# Shaping an antibody interface against ThiS

The starting design is an antibody Fv that sits across strands and loops of the thiamine biosynthesis protein ThiS from a Euryarchaeota archaeon. All structures and binding outcomes here are computed predictions, not measurements.

Target: MQVTLLSNGDEISVELDNGSTVRQVLDLAKIHPSTVIVSYEDTVLPHSTILNGDIKLDITIVSSGG

Starting design: VH: EVQLVQSGAEVKKPGSSVKVSCKASGGSFRRSIFSWVRQAPGQGLEWMGVIIVILDKTNYAQKFQGRVTITADESTSTAYMELSSLRSEDTAVYYCARADVSDFVFFSWGQGTLVTVSS VL: NFMLTQPHSVSESPGKTVTISCTRSSGSIVDTDVQWYQQRPGSAPTTVIYENNKRASGVPDRFSGSIDSSSNSASLTISGLKTEDEADYYCQSLDIKNLQWVFGGGTKLTVL

Computed backbone of the complex, before any changes:
């Protein structure tokens, strides 16, 4: 599956097997999990969320300390 | 580790409102997800609602929609739950619980606040 | 929307193994994670298992969690039972689409 990460007009796409997690997407994209919130169509997703198919995810950048 | 300290027990009359506070220390308040969960005497845990602080996004269980308001005050690192139109069936211990936005796991629980509704 | 169903009570002798079930009514148990909470009498809940099978910090390794897609259920297993394990246990899962936290009805564990 192709997962596209959207952040403030920027895009990063990664290719993973179906059944991979949001955390695995972030790892492949070289994004530290502590720095982002991930959502899909206004739904905030835990990083453990399983993805099954091509999807575009929104990333909100946050500092690890707040 | 995030620690949660709740306000003290309250005795309320039917038809009134209660506002329970939950002060967080440690961690990042803005990264917090606060849930409110109540437990009537001898009963199980009942989820009431949630706030995702950084998004200012709330959601409530259908049973409490229209009666519950959950808020957060970043300047005091305190989450609040207000329940209106109180009835005797609202007598319960009210817990706050905190998770981080990355995992949504409630590793921190407040000590609970007993709210007694009686005439 | 889905429900999580637990047995009302379970009991077992010290040193033995107990399993507490948590069955999801609709949708698949694999769609989102299952957490397990322990609540001793008069105390707030504490997290013992998260993300289906991970132990929270300080939780003994005799506590384990699992999920089974064929029965659409999660299980909390406690081996080498001790009297201090006597508590109420709740499973919980997240309905991500509706942003609803779903709790099981709770299971009272008695250690005889």
């Amino acid at each position: 599956m192709q997962v596209t990460l959207l952040s403030n007009g920027d895009e990063i796409s990664v290719e993973l097997d179906n059944g991979s997690t949001v955390r695995q997407v972030l790892d492949l994209a070289k994004i530290h999990p502590s720095t982002v919130i991930v959502s899909y169509e206004d739904t905030v997703l835990p990083h453990s969320t399983i993805l099954n198919g091509d999807i575009k995810l929104d990333i909100t950048i946050v500092s690890s300390g707040g | 580790e995030v620690q949660l300290v709740q306000s003290g027990a309250e005795v309320k009359k039917p038809g009134s409102s209660v506002k329970v506070s939950c002060k967080a220390s440690g961690g990042s308040f803005r990264r917090s997800i606060f849930s409110w969960v109540r437990q009537a005497p001898g009963q199980g845990l009942e989820w009431m609602g949630v706030i995702i602080v950084i998004l200012d996004k709330t959601n409530y269980a259908q049973k409490f929609q229209g009666r519950v308001t959950i808020t957060a005050d970043e300047s005091t690192s305190t989450a609040y739950m207000e329940l209106s139109s109180l009835r005797s069936e609202d007598t319960a211990v009210y817990y706050c619980a905190r998770a981080d936005v990355s995992d949504f796991v409630f590793f921190s629980w407040g000590q609970g606040t007993l709210v007694t509704v009686s005439s | 929307n889905f429900m999580l169903t637990q047995p009302h009570s379970v009991s077992e002798s010290p040193g033995k193994t107990v399993t507490i079930s948590c069955t999801r009514s609709s949708g698949s148990i694999v769609d989102t994670d299952v957490q397990w909470y322990q609540q001793r009498p008069g105390s707030a809940p504490t997290t013992v298992i998260y993300e289906n099978n991970k132990r929270a910090s300080g939780v003994p390794d005799r506590f384990s969690g699992s999920i089974d897609s064929s029965s659409n259920s999660a299980s909390l297993t406690i081996s080498g039972l001790k009297t201090e394990d006597e508590a109420d246990y709740y499973c919980q899962s997240l309905d991500i689409k509706n942003l609803q936290w779903v709790f099981g009805g709770g299971t009272k564990l008695t250690v005889l």

Numbering is sequential along each chain. Binder residues are marked VH or VL; unmarked residues belong to the target.

VH Ile52, VH Ile54, VH Val101 and VH Phe104 cover a hydrophobic surface formed by Ile37, Val44, Leu45, Pro46 and Val62. VH Arg31 hydrogen-bonds to the Ser34 backbone, and VH Ser102 pairs backbone to backbone with His47. VL Glu51 forms a salt bridge with Arg23, VL Asp33 hydrogen-bonds to Ser48, and VL Ile96 rests on Pro46.

Each candidate is built from, and compared with, the best design so far, called the parent.

## 1. VL position 54

Problem: What does tyrosine in place of VL Lys54 do?

Solution: The modelled interface is about as good as before, and the parent stays. Lysine sits near the similarly charged Arg23, while tyrosine finds no lasting contact. Removing that apparent repulsion brings no clear benefit, even with new packing between VH Arg31 and Ser34.

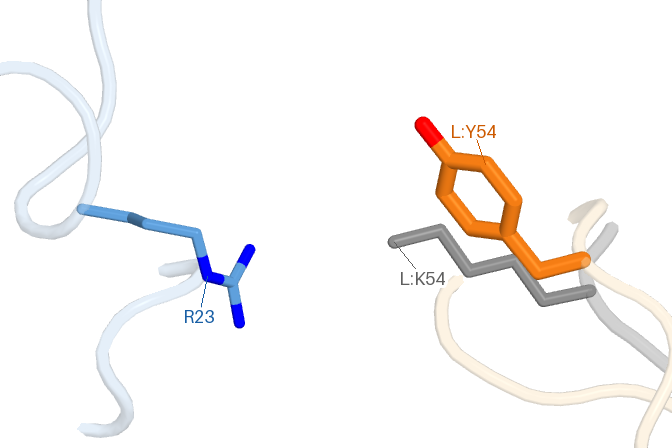
Tyrosine (orange) in place of VL Lys54 (gray), with target Arg23 (blue). Each close-up shows one of several predicted models, with close polar atoms joined by dashes; a bond that most other predictions lack is treated as absent in the text.

## 2. VH position 101, VL positions 54 and 97

Problem: What follows from tyrosine in place of VH Val101, aspartate in place of VL Lys54 and glutamine in place of VL Lys97?

Solution: The candidate is expected to be a weaker binder and is dropped. In the parent, VH Val101 packs against Ile37, VL Lys54 lies near Arg23, and VL Lys97 has no stable contact. The candidate cannot be placed reliably, so crowding by tyrosine is only one possibility.

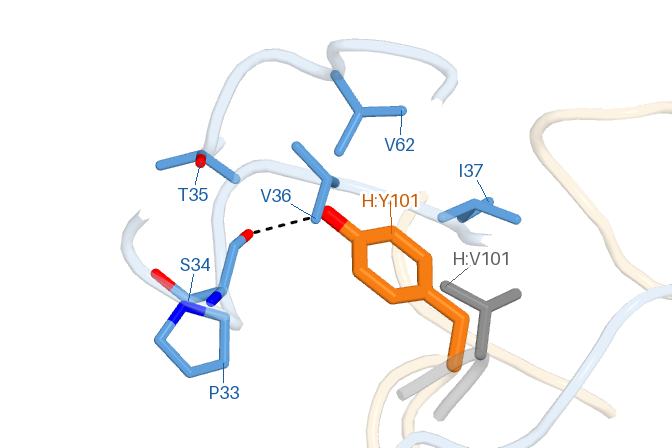
Tyrosine in place of VH Val101, with target Pro33 to Ile37 and Val62.

## 3. VH position 55

Problem: How does lysine in place of VH Leu55 fare?

Solution: Binding is about equally likely, by the model, so leucine stays. Leucine grazes Val44, whereas lysine packs against it, presumably through its hydrocarbon stem. The closer contact yields no evident gain.

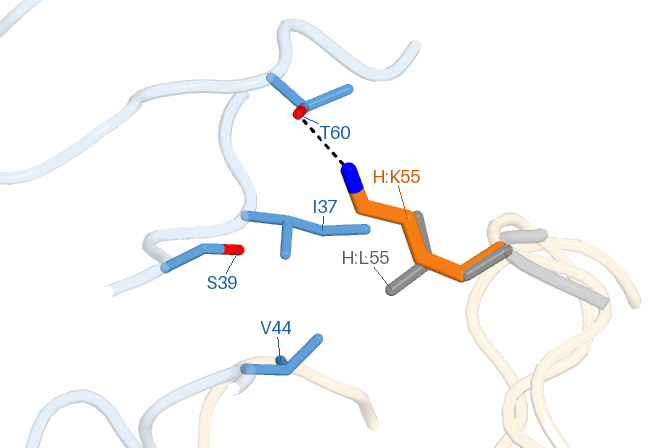
Lysine in place of VH Leu55, with target Ile37, Ser39, Val44 and Thr60.

## 4. VH positions 101, 102 and 104

Problem: What happens with isoleucine in place of VH Val101, phenylalanine in place of VH Ser102 and glutamine in place of VH Phe104?

Solution: The combination is computed to be highly unfavorable and is discarded. The original residues contact Ile37, His47 and Val44 to Pro46, respectively; the candidate has no dependable bound arrangement. Added bulk or the loss of an aromatic ring could be responsible.

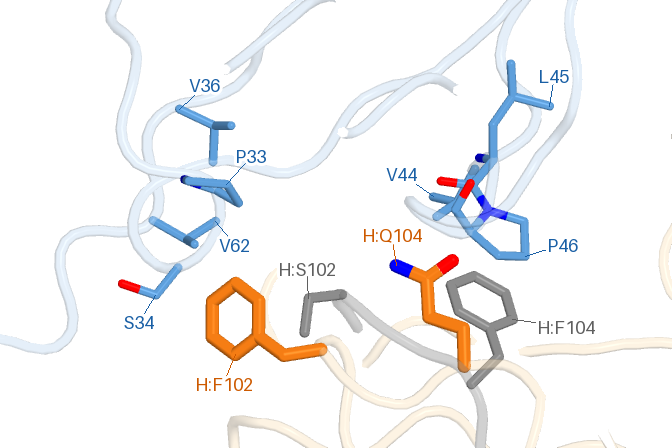
Phenylalanine in place of VH Ser102 and glutamine in place of VH Phe104, with target residues including Val44, Leu45 and Pro46.

## 5. VH position 30

Problem: What is the effect of alanine in place of VH Arg30?

Solution: It is computed to be roughly neutral, and the parent stands. Arginine has no steady partner to lose, and alanine only brushes Gly66. VH Arg31 gains packing against Ser34 and Ser64, while VH Ile54 loses it against Ile37.

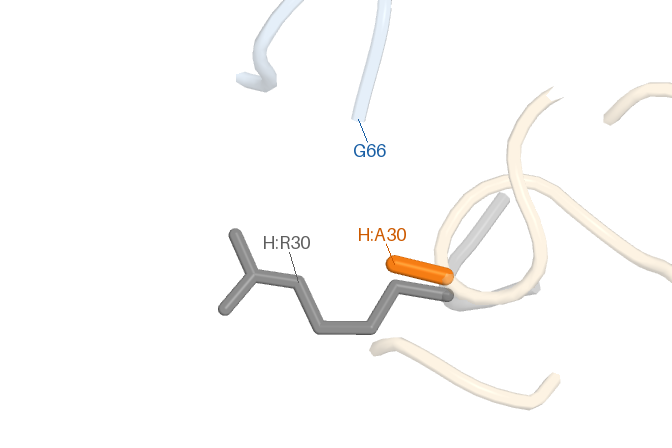
Alanine in place of VH Arg30, with target Gly66.

## 6. VH position 106

Problem: How does leucine in place of VH Phe106 compare?

Solution: The modelled interface improves, and this candidate becomes the parent. Neither side chain touches the target consistently, so direct contacts do not explain the gain. An indirect effect on the CDR-H3 loop is conceivable.

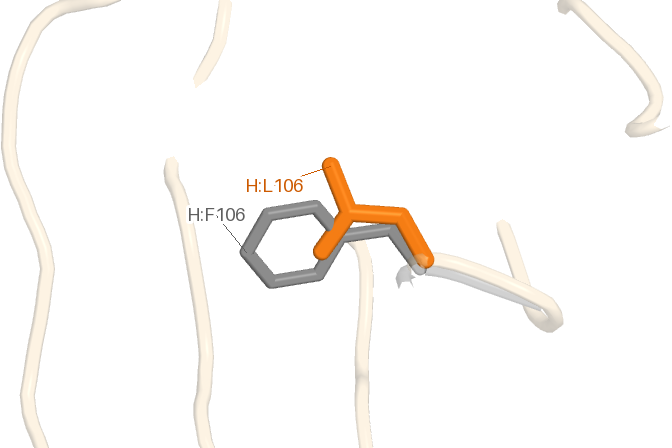
Leucine in place of VH Phe106, with no target residue near enough to draw.

## 7. VH positions 30 and 54, VL position 33

Problem: What comes of leucine in place of VH Arg30, threonine in place of VH Ile54 and proline in place of VL Asp33?

Solution: The candidate is more likely to bind, by the model, and all three replacements carry forward. Leucine lightly touches Val62 and Ser63, where arginine has no stable contact. Threonine, branched like isoleucine but smaller, packs against Ile37 and Val62; this parent's isoleucine meets only Val62. Proline gives up the Ser48 hydrogen bond for a glancing touch. No single replacement can take the credit.

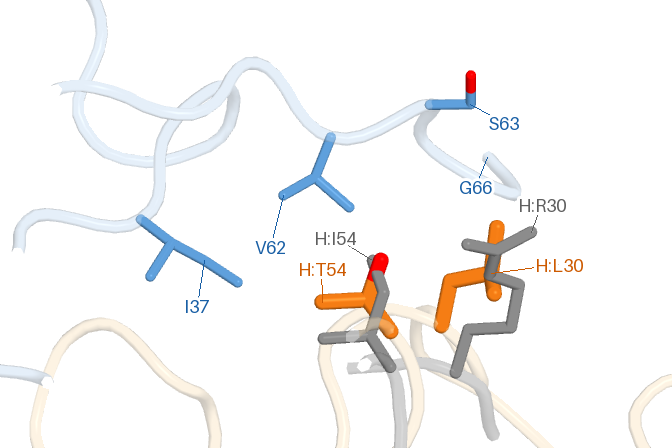
Threonine in place of VH Ile54 and leucine in place of VH Arg30, with target Ile37, Val62, Ser63 and Gly66.

## 8. VH position 55

Problem: What does tyrosine in place of VH Leu55 do?

Solution: The candidate is expected to be a much stronger binder and becomes the parent. Leucine merely skims Ile37 and Val44, whereas tyrosine packs against both and hydrogen-bonds to Thr60. Its ring probably fills out the hydrophobic patch while its hydroxyl suits the polar edge, outweighing the lost packing of VH Thr54 against Val62.

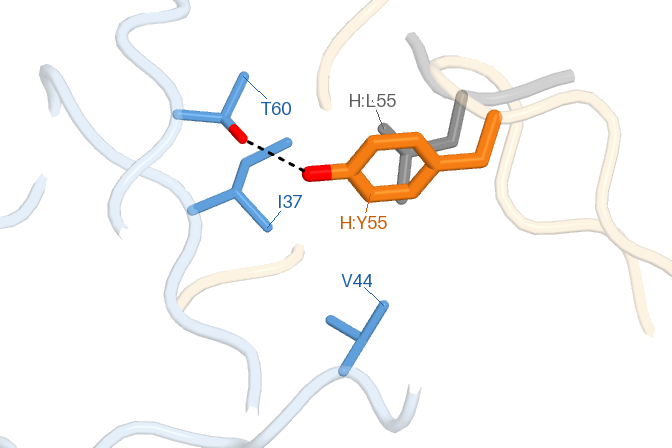
Tyrosine in place of VH Leu55, with target Ile37, Val44 and Thr60.

## 9. VH position 31

Problem: How does tryptophan in place of VH Arg31 fare?

Solution: The modelled interface deteriorates sharply, so arginine stays. In this parent, arginine hydrogen-bonds to the backbones of Pro33, Ser34, Val36 and Val62 and lies against Ser34, Val62 and Ser64. Tryptophan yields no trustworthy placement, plausibly because its rigid ring cannot reproduce arginine's spread of hydrogen-bond donors.

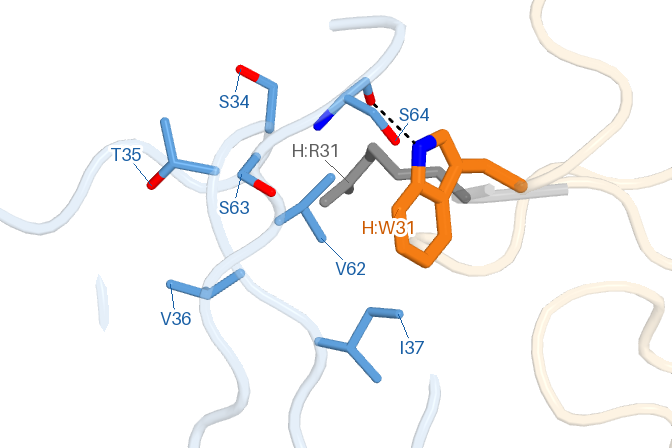
Tryptophan in place of VH Arg31, with target Ser34 to Ile37 and Val62 to Ser64.

## 10. VH position 31

Problem: What is the effect of tyrosine in place of VH Arg31?

Solution: The candidate is far less likely to bind, by the model, and is set aside. Tyrosine packs against Ile37, Val62 and Ser63 and hydrogen-bonds to the Ser63 backbone, apparently a poor trade for arginine's network. VH Leu30 also loses Val62, VH Thr54 loses Ile37, and VH Tyr55 loses its Thr60 bond.

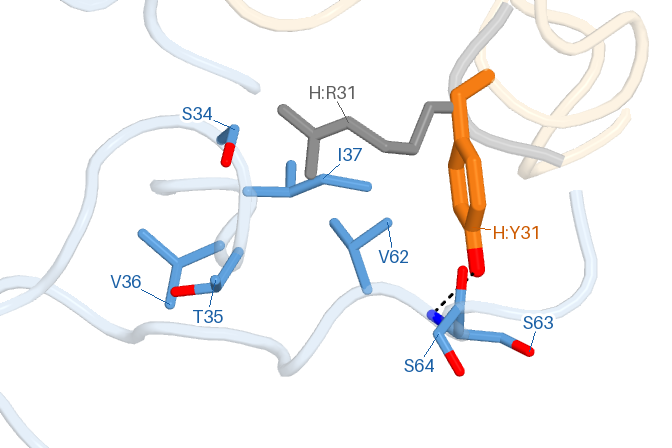
Tyrosine in place of VH Arg31, with target Ser34 to Ile37 and Val62 to Ser64.

## 11. VH position 104

Problem: What happens with valine in place of VH Phe104?

Solution: This is computed to be strongly unfavorable, and phenylalanine remains. Valine keeps Val44 and Pro46 but misses Leu45, and the antibody shifts. VH Ile33 gains contact with Val44 and VH Tyr55 engages Thr60 further, but VH Leu30 leaves Val62 and VH Arg31 loses its Pro33 and Ser34 bonds. The broad ring seems to hold the binder in register.

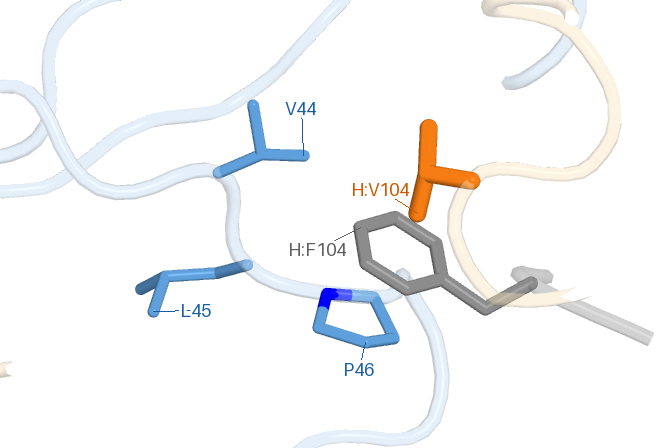
Valine in place of VH Phe104, with target Val44, Leu45 and Pro46.

## 12. VH position 101

Problem: How does phenylalanine in place of VH Val101 compare?

Solution: A much weaker binder is expected, so the parent is kept. Valine contacts Ile37; phenylalanine also reaches Val36 and Val62. VH Tyr55 gains packing against Thr60, as does VL Leu94 against Pro46. However, VH Arg31 loses its Pro33 and Val36 bonds, suggesting that the extra bulk disturbs interactions worth more than the added packing.

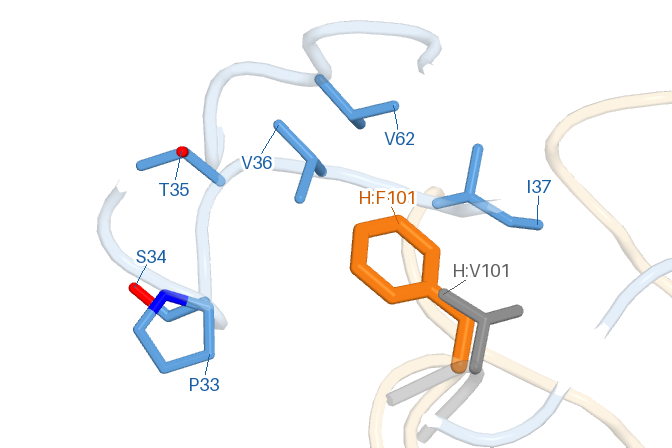
Phenylalanine in place of VH Val101, with target Pro33 to Ile37 and Val62.

## 13. VH positions 55 and 101, VL position 51

Problem: What follows from phenylalanine in place of VH Tyr55, isoleucine in place of VH Val101 and aspartate in place of VL Glu51?

Solution: The modelled interface deteriorates greatly, and none is kept. These conservative replacements remove the hydroxyl at Thr60, add bulk at Ile37 and shorten the acid paired with Arg23. Any could matter, and no reliable complex emerges to tell them apart.

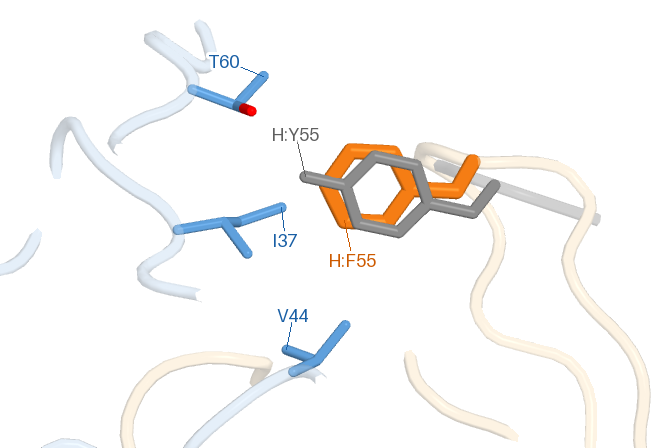
Phenylalanine in place of VH Tyr55, with target Ile37, Val44 and Thr60.

## 14. VH position 54, VL positions 30 and 32

Problem: What comes of isoleucine in place of VH Thr54, arginine in place of VL Val30 and serine in place of VL Thr32?

Solution: The candidate is less likely to bind, by the model, and the parent stays. Isoleucine adds Val62 to threonine's Ile37 contact. VL position 30 still grazes Ile50, and VL position 32 still lacks a steady partner. VH Leu30 loses Val62 and VH Arg31 loses its Pro33 and Val36 bonds, which may explain the decline without singling out a replacement.

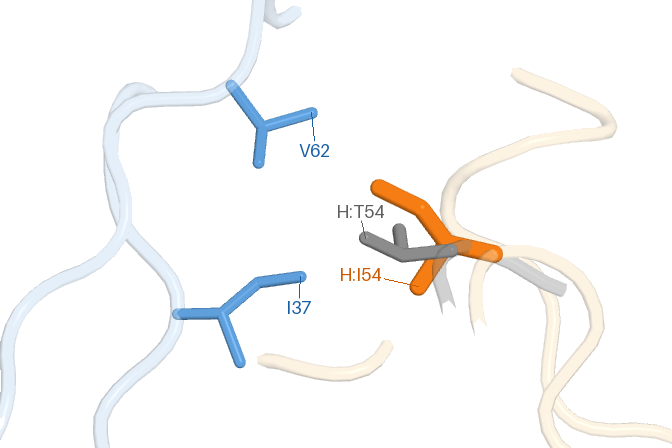
Isoleucine in place of VH Thr54, with target Ile37 and Val62.

## 15. VH positions 28, 52 and 104

Problem: What happens with asparagine in place of VH Ser28, leucine in place of VH Ile52 and lysine in place of VH Phe104?

Solution: The set is computed to be very unfavorable and is dropped. The parent's serine meets Ser64, its isoleucine Val44, and its phenylalanine Val44 to Pro46. The candidate's placement is uncertain; a charge on that hydrophobic stretch is a plausible but unproven cause.

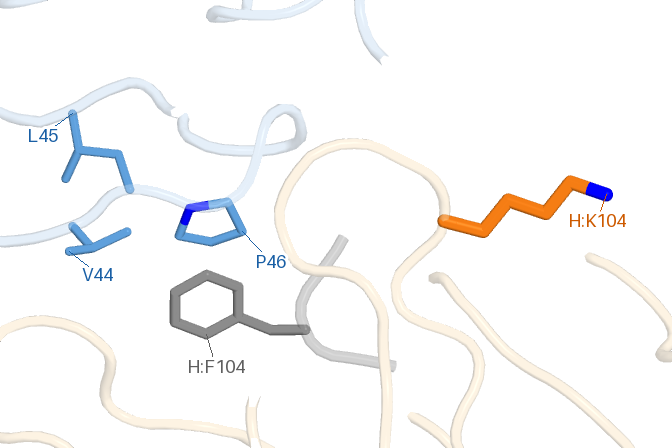
Lysine in place of VH Phe104, overlaid on the parent's pose, with target Val44, Leu45 and Pro46.

## 16. VH positions 27, 31 and 104

Problem: How do serine in place of VH Gly27, tyrosine in place of VH Arg31 and valine in place of VH Phe104 fare together?

Solution: The candidate is expected to be a far weaker binder and is discarded. Glycine has no stable contact, but arginine's backbone bonds and phenylalanine's packing are both sacrificed, and no convincing complex forms. Those two replacements each do badly alone, so serine's effect is unknown.

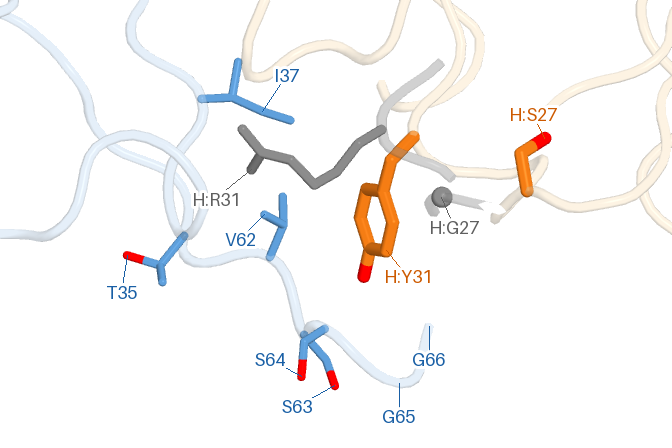
Tyrosine in place of VH Arg31 and serine in place of VH Gly27, with target Thr35, Ile37 and Val62 to Gly66.

## 17. VH position 30

Problem: What does arginine in place of VH Leu30 do?

Solution: The modelled interface holds roughly level, and leucine stays. Both side chains pack against Val62. Together with the earlier alanine result, this suggests a tolerant position.

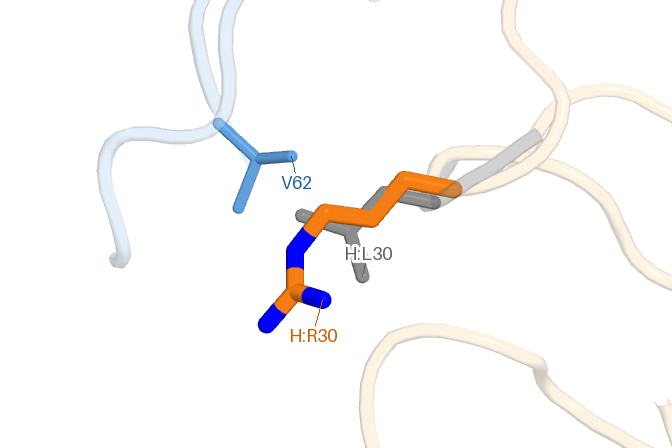
Arginine in place of VH Leu30, with target Val62.

## The resulting design

The best design is candidate 8, expected to be a much stronger binder than the start, with a confidently modelled interface. It carries VH Leu30, VH Thr54, VH Tyr55, VH Leu106 and VL Pro33.

Final design: VH: EVQLVQSGAEVKKPGSSVKVSCKASGGSFLRSIFSWVRQAPGQGLEWMGVIIVTYDKTNYAQKFQGRVTITADESTSTAYMELSSLRSEDTAVYYCARADVSDFVLFSWGQGTLVTVSS VL: NFMLTQPHSVSESPGKTVTISCTRSSGSIVDTPVQWYQQRPGSAPTTVIYENNKRASGVPDRFSGSIDSSSNSASLTISGLKTEDEADYYCQSLDIKNLQWVFGGGTKLTVL

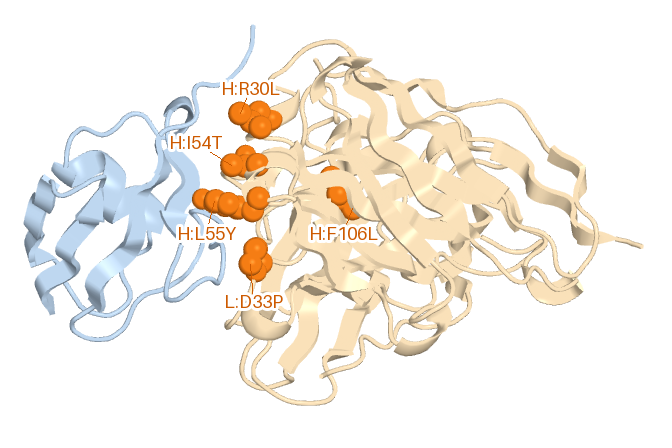
The final complex, with the target pale blue, the binder pale orange and side chains that differ from the start as orange spheres.

## What ThiS wants from a binder

The predictions favor arginine at VH 31 to bond with the target backbone, phenylalanine at VH 104 to span Val44 to Pro46, and tyrosine at VH 55 to cover Ile37 and Val44 while reaching Thr60. They also favor compact valine at VH 101 and, for unclear reasons, leucine at VH 106. VH Thr54 and VL Pro33 are supported only as part of a group.

Around this core, the modelled interface has VH Ile52 on Val44, VH Lys57 bonded to the Asp42 backbone, VH Ser102 paired with His47, VL Glu51 bridging to Arg23 and VL Ile96 on Pro46, though none is tested alone.

The predictions disfavor aromatic rings at VH 31, a small side chain at VH 104 and extra bulk at VH 101. Above all, they argue against adding packing at the expense of VH Arg31's hydrogen bonds to the target backbone.